The target was a PASTA domain-containing protein from Micromonosporaceae, possibly a single domain of it: MPKLFYLSAVLFLGACSSPAPSAPDVATLASTAPVVSKTDTAPQRPQLRLDTSDEESDRLWTIYDDCLVAHGVKANPVDQPGPAGPGRRLDQSGEPKSAYTACQIKLPLQPPELDADLNPNFAAQWNDNVKCLRAHGLKVHVTSPGEWTYDSSDVPIPDNQSEIEDDCLREAFGHASS

The starting design was a 65-residue minibinder: MSGVSEIYIYKDPRGRLYLYVEVDGEGSLSEAADKDALREIIDSLTPEELKLLRFARPDDFPRRR

Folding the sequences together gives this model.
């Protein structure tokens, strides 16, 4: 018996992004020494900074991703490359929702400078970020705080655009009004 | 053409690009491989669609509507 064709539109109701985080109180817990034994402090979400190394960032995000997979988030087979090359890809549907709840304590906190709710200078520094992009040859403009777009369809896209974006972001947000 | 209401590009913490397109209230999300995929995406947009294109803030991903 052949299966019926089911061409129903997939309803992508985005992950519920409104749960208030109820992280425990923060004590600064940064350590470069090996941690042979841990004190019994309440778990804290790891804090990223603008100067967090790529290696440390990848380590923290891997811990989070491992938690999601352990709680049922699907991943592509490790031997099947994604569009951006080899490496594990997690399903982006936000399912199962319980995985995201269980793993929330492992979700890294973004740098406070990049949070418009915590940084009163965010809009001005975003403008400085985009000025930096333009100074490095990207033909772009601000559309709103936290967003930009290309000036036209025929703009150049440099091979190192991602590096320019990262450098300009750090410059614009890294030393204003702290 | 006809029903596109939003076009966003998101960058995840590892620098991977995702393209979000909303047509008639239905969104789809796909991974863009690299800057060559970006060029192809931009070249495929009509002038009206290009006016909708936004690059999201680094901390807004992955986002769905």
């Amino acid at each position: 018996m052949p299966k019926l064709f089911y061409l129903s539109a997939v309803l992508f109701l985005g992950a519920c992004s409104s749960p208030a985080p109820s992280a425990p109180d923060v004590a600064t817990l940064a350590s470069t020494a090996p941690v042979v034994s841990k004190t019994d402090t309440a778990p804290q979400r790891p804090q990223l900074r603008l100067d967090t190394s790529d290696e440390e960032s990848d380590r923290l995000w891997t811990i989070y991703d491992d938690c999601l997979v352990a709680h049922g988030v699907k991943a592509n087979p490790v031997d099947q490359p994604g569009p951006a090359g080899p490496g594990r890809r997690l399903d982006q549907s936000g399912e199962p929702k319980s995985a995201y709840t269980a793993c929330q304590i492992k979700l890294p906190l973004q740098p406070p400078e990049l949070d418009a709710d915590l940084n009163p200078n965010f809009a001005a520094q975003w403008n400085d970020n985009v000025k930096c992009l333009r100074a490095h040859g990207l033909k772009v403009h601000v559309t709103s705080p936290g967003e930009w777009t290309y000036d036209s369809s025929d703009v150049p896209i440099p091979d190192n655009q991602s590096e320019i974006e990262d450098d300009c972001l750090r410059e614009a947000f890294g030393h204003a009004s702290s | 053409m006809s029903g596109v209401s939003e076009i966003y590009i998101y960058k995840d913490p590892r620098g991977r690009l995702y393209l979000y397109v909303e047509v008639d209230g239905e969104g789809s999300l796909s991974e863009a491989a690299d800057k060559d995929a970006l060029r192809e995406i931009i070249d495929s947009l009509t002038p009206e669609e290009l006016k909708l294109l936004r690059f999201a803030r680094p901390d807004d991903f992955p986002r769905r509507r």

The site had three main parts. A target strand spanning Glu147 to Tyr150 paired with the binder's fourth strand, and the loop beyond it met the binder's helices. A target helix presented Trp61, flanked by Asp58 and Asp65, to a binder loop. The target loop from Pro83 to Gln92 lay against the binder's middle strands.

All structures and binding effects here, however plausible, were computed rather than measured. Each variant was made from the best design at that point, the parent sequence, and most also settled into an altered pose.

## R16F and F55Q

Binder Arg16 hydrogen-bonded to the backbone of target Arg88, close to the like-charged Arg89, while binder Phe55 rested against target Trp148 and Tyr150. This variant was predicted to bind about as well as the parent sequence and was not kept. Phe16 contacted target Gly82 and Arg89, and Gln55 preserved the strand pairing while hydrogen-bonding to Tyr150. Relief of repulsion may have offset the loss of aromatic packing.

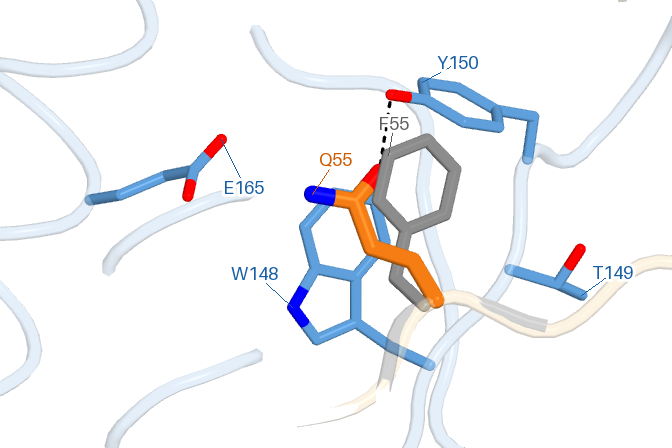
F55Q beside target Trp148 and Tyr150, with the old side chain gray, the new one orange and target residues blue. Only one of the repeated predictions is pictured each time, with dashes for its possible hydrogen bonds; the text counts only contacts that most of the models share.

## E31M

Binder Glu31 touched target Pro83 and formed a salt bridge with Arg89. Introducing E31M lowered predicted binding. Methionine still lay against Arg89 but could not pair with its charge, which probably explained the loss.

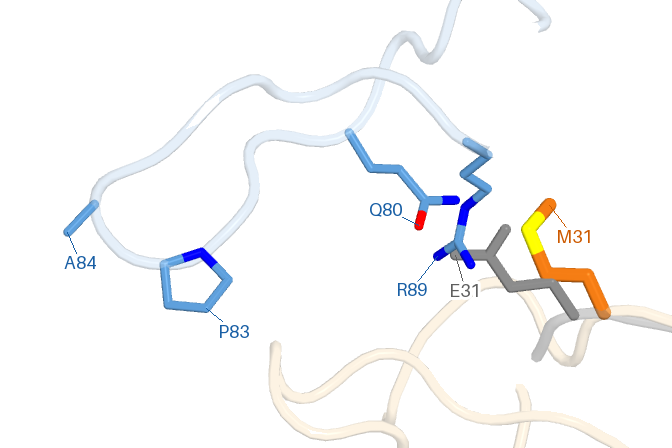
E31M with target Pro83 and Arg89.

## S28F and R54Q

Binder Ser28 had no consistent partner, whereas Arg54 hydrogen-bonded to target Thr143 and paired with Glu147. According to the model, these changes likely diminished binding greatly. Gln54 kept the hydrogen bond but lost the salt bridge, and Phe28 only grazed target Pro21. The missing charge, the added bulk or both could have been responsible.

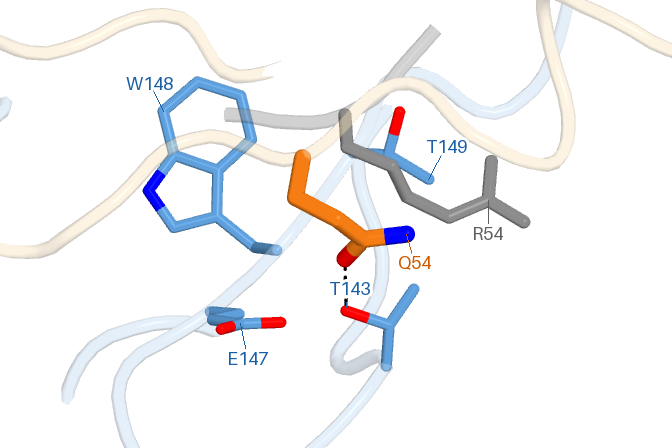
R54Q with target Thr143 and Glu147.

## R39E and R64I

Binder Arg39 hydrogen-bonded to the backbone of target Ser153 and Val155 and leaned on Ile157, while binder Arg64 brushed target Gln92. Here the prediction was weaker binding. Glu39 retained only the Ile157 contact, Ile64 found no lasting partner, and binder Arg57 let go of target Gly146. Glutamate cannot donate hydrogen bonds to backbone carbonyls, a plausible cause, though R39E was not tested alone.

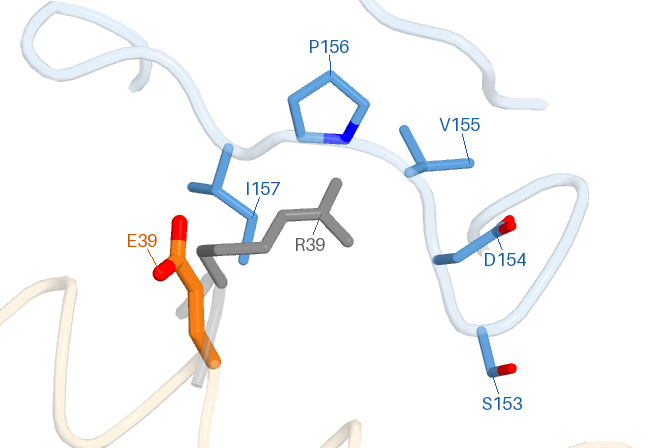
R39E with target Ser153, Val155 and Ile157.

## P13R

Pro13, in a binder loop, sat against target Trp61. Introducing P13R reduced computed binding. Arginine maintained that contact, but neighbouring Arg14 lost its hydrogen bond to target Thr62, suggesting that a second long cation unsettled the loop.

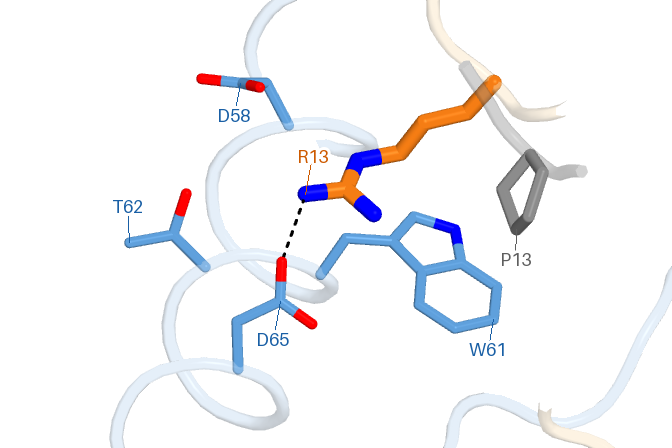
P13R with target Asp58, Trp61 and Thr62.

## P13E

The same proline against target Trp61 next became glutamate. The model suggested little effect on binding, and the parent sequence stood. Glu13 touched target Leu48 and Trp61, and binder Arg63 gained a salt bridge to target Asp65. The proline ring thus seemed dispensable, with the replacement's charge or size mattering more.

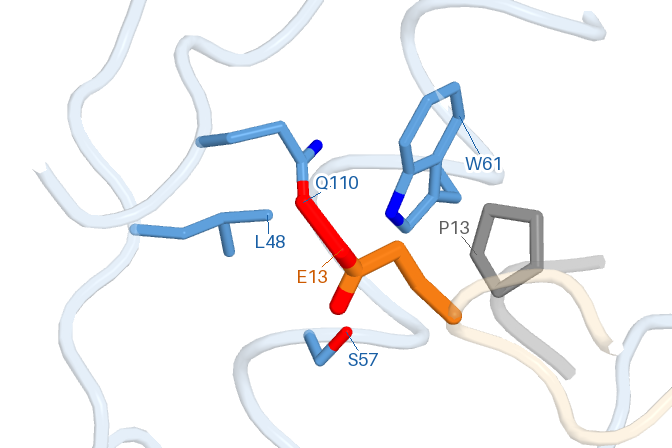
P13E with target Leu48 and Trp61.

## F55W

Binder Phe55 paired backbone to backbone with target Trp148, its ring against that residue and Tyr150. The tryptophan variant was predicted to bind less well. It made the same contacts, so these did not explain the result, although the larger ring may have fitted less comfortably.

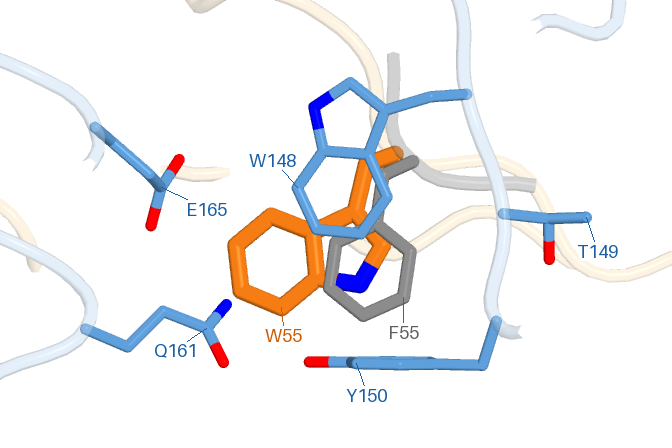
F55W with target Trp148 and Tyr150.

## L29F

Leu29, on the binder's third strand, contacted target Gln92. Introducing L29F raised predicted binding, and this variant became the parent sequence. Phenylalanine reached both Gln92 and Ser93, so its broad, flat ring probably covered more of the target loop.

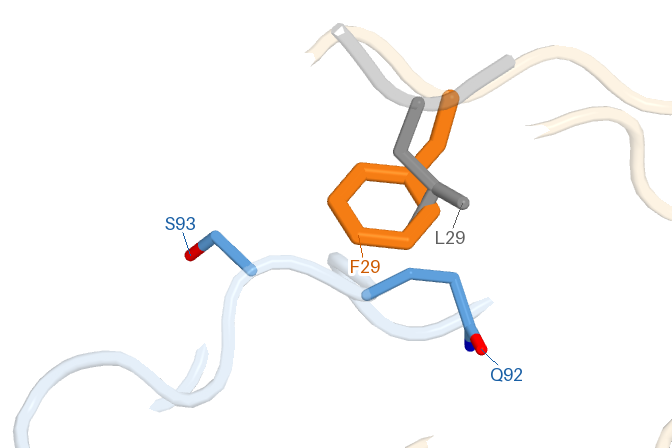
L29F with target Gln92 and Ser93.

## A32I

Ala32, in a binder loop, made glancing contact with target Ala84. By the model's account, A32I likely enhanced binding, and it was carried forward. Isoleucine itself held no persistent contact with the target. Elsewhere, binder Lys11 gained a backbone hydrogen bond to target Ser162, while other polar contacts disappeared. The benefit was presumably indirect, and the contacts gave no clear explanation.

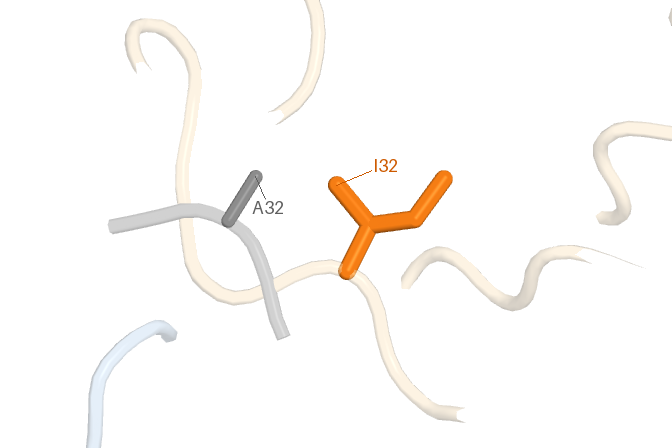
A32I, with no target residue near enough to be drawn.

## A33S and L53N

Both binder residues made hydrogen bonds through their backbones, Ala33 to target Ala84 and Leu53 to target Thr149. This variant was predicted to bind far worse. Both bonds vanished, leaving Ser33 skimming target Pro81 to Pro83 and Asn53 loosely beside target Gly146 and Glu147. The original nonpolar side chains may have held their loops in position, but the two effects could not be separated.

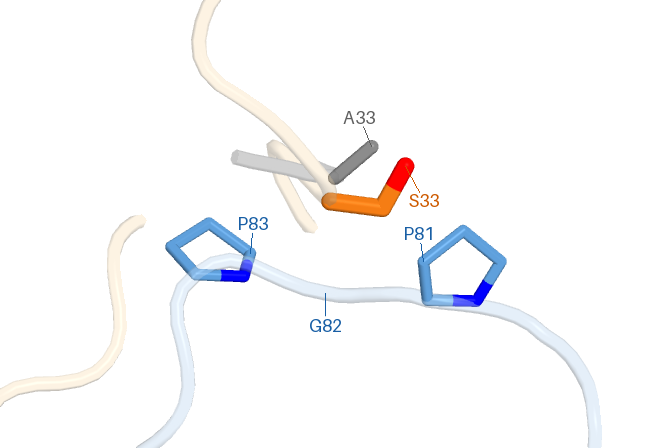
A33S near target Pro81, Gly82 and Pro83, with the old binder overlaid on the new pose.

## L53E and F55Q

Binder Leu53 and Phe55 held the target strand through backbone hydrogen bonds to Thr149 and Trp148, respectively. Introducing both changes sharply lowered predicted binding. The pairing slipped: Gln55 now bonded to target Gly146, binder Leu52 took over Trp148, and Glu53 scarcely reached the target. Since F55Q had been tolerated alongside R16F, and both variants lacking Leu53 fared badly, suspicion fell on losing the leucine, though no variant isolated it.

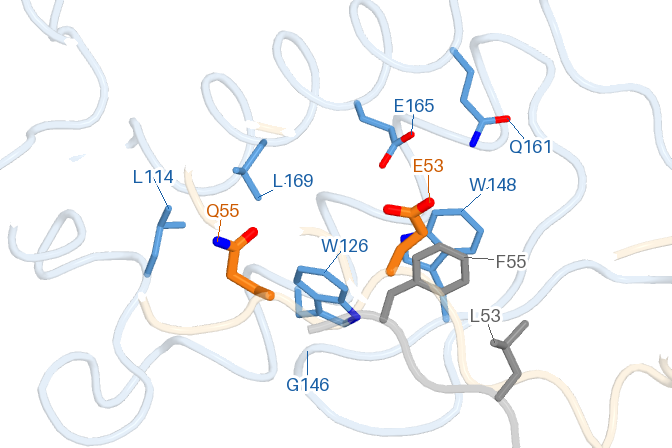
L53E and F55Q near target Trp126, Gly146 and Trp148, with the old binder overlaid on the new pose.

## K11E and E31Y

Binder Lys11 hydrogen-bonded to target Ser162 and paired with Asp166, while binder Glu31 paired with target Arg89. The model indicated that these changes likely weakened binding. Glu11 faced the like charge of target Glu165, and Tyr31 touched Arg89 without a salt bridge, as methionine had. Poorer charge matching at either site could have accounted for the decline.

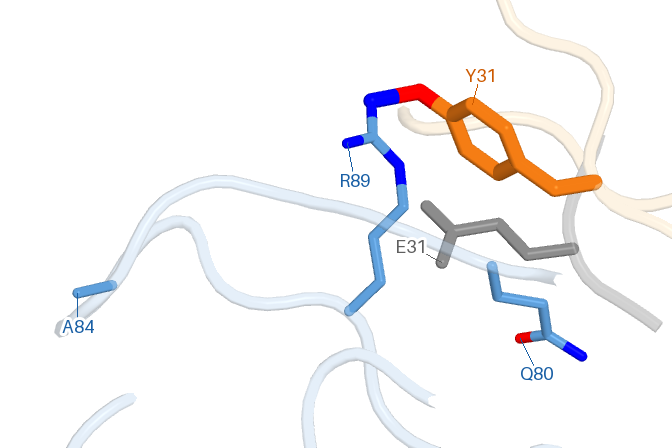
E31Y with target Ala84 and Arg89.

## L50F and P58L

Leu50, on the binder's second helix, lay against target Ser152 and Ser153, and binder Pro58 just reached target Gln110. This variant was predicted to bind better and became the parent sequence. Phe50 added target Tyr150 to its contacts, whereas Leu58 had no regular partner. Aromatic packing was an attractive explanation, but P58L might also have helped by reshaping its loop. The gain came even though binder Arg54 lost its salt bridge to target Glu147, so that pair appeared not to be essential.

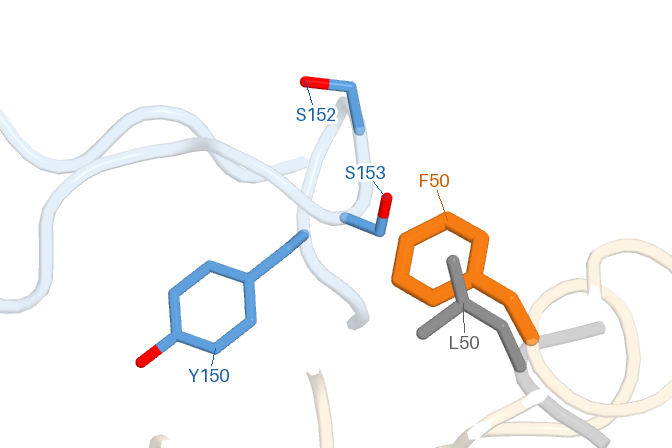
L50F with target Tyr150, Ser152 and Ser153.

## D59E

Binder Asp59 touched and hydrogen-bonded to target Gln110. Introducing D59E left modelled binding essentially intact, and the change was not adopted. Glutamate kept the contact without the hydrogen bond, which therefore probably contributed little.

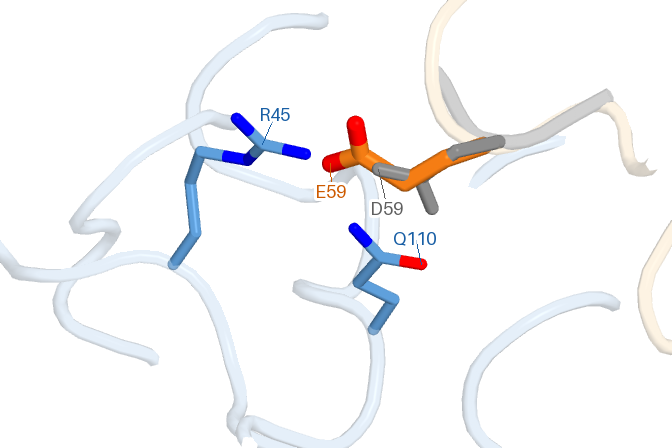
D59E with target Arg45 and Gln110.

## V23I and K35N

Binder Val23 had no stable contact across the interface, while Lys35 bonded to the backbone of target Ile157 and paired with Asp159. In the model, these changes likely made little difference to binding, and neither was kept. Ile23 remained unengaged, and Asn35 hydrogen-bonded to the backbone of target Pro158 and Asp159, apparently a fair exchange for the lysine's interactions.

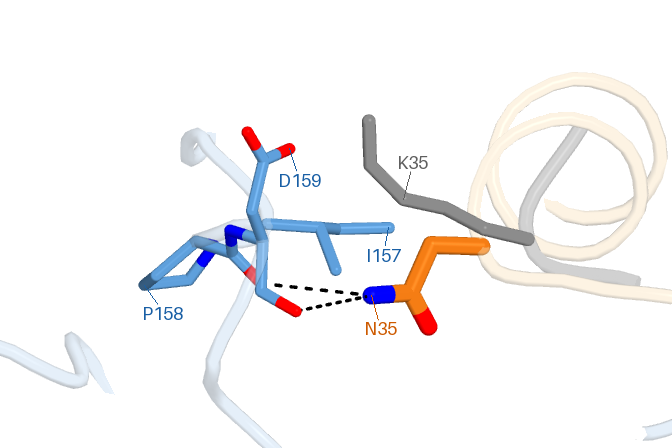
K35N with target Ile157, Pro158 and Asp159.

## D60F

Binder Asp60 formed a salt bridge with target Arg45 and touched Leu107. The D60F variant was predicted to bind about the same, leaving the parent sequence in place. The ring spread across target Leu48, Trp61 and Leu107 through Gln110, but this wider contact may only have repaid the lost charge pair.

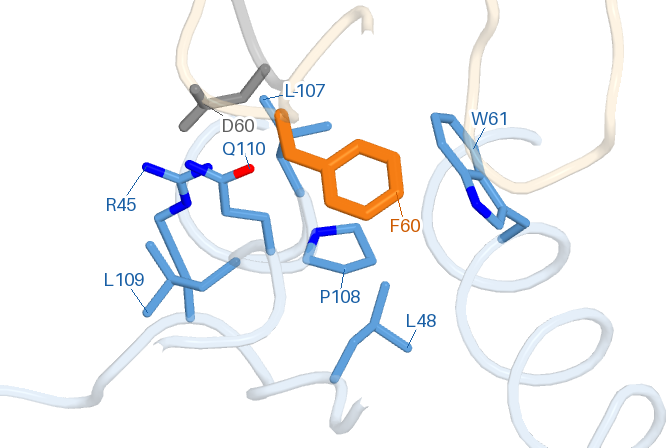
D60F with target Arg45, Leu48, Trp61 and Leu107 through Gln110.

## Y8N and S28A

Binder Tyr8 lay against target Glu147 and hydrogen-bonded to it, while binder Ser28 lightly touched target Leu7. Introducing the pair raised predicted binding, and both changes were kept. Asn8 no longer engaged the target, Ala28 settled against target Val10, and binder Arg14 regained its bonds to target Asp58 and Thr62. A small nonpolar residue plausibly suited that hydrophobic target helix, though removing the tyrosine may equally have let the binder reseat.

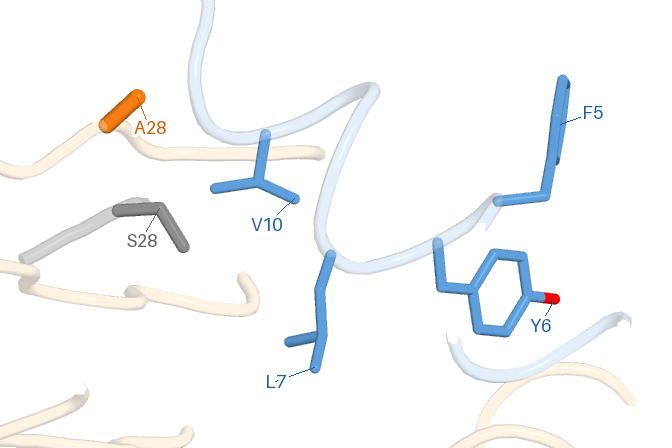
S28A with target Leu7 and Val10.

## The best design

This last variant was the best overall, carrying Y8N, S28A, L29F, A32I, L50F and P58L. It was predicted to bind far better than the start, with a confidently modelled interface.

Its sequence was: MSGVSEINIYKDPRGRLYLYVEVDGEGAFSEIADKDALREIIDSLTPEEFKLLRFARLDDFPRRR

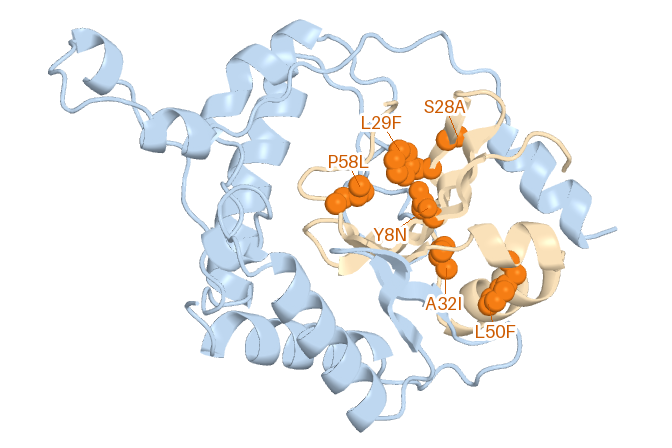
The final complex, with the target pale blue, the binder pale orange and side chains that differ from the start as orange spheres.

## What this target wants from a binder

The predictions favored preserving the backbone hydrogen bonds from binder Leu53 and Phe55 to target Thr149 and Trp148. Leucine appeared to be the safe residue at 53, and phenylalanine did better than tryptophan at 55. They also favored matched charges, with binder Glu31 against target Arg89, binder Lys11 near target Glu165 and Asp166, and binder Arg14 retained beside the acidic target helix. A hydrogen-bond donor such as arginine seemed to suit binder position 39, facing the target backbone at Ser153 and Val155.

Around these anchors, predicted gains came with an aromatic ring at binder position 29 and isoleucine at 32. Phe50 near target Tyr150 and a small Ala28 against target Val10 were also favored, though each arrived with a second change.

The predictions argued against arginine at binder position 13, tryptophan at 55 and an uncharged residue at 31. On evidence from paired changes only, they also disfavored acids at 11 or 39, polar residues at 53, and a bulky residue at 28 combined with loss of Arg54. Swapping a salt bridge for other contacts, as at binder positions 35 and 60, brought no predicted advantage.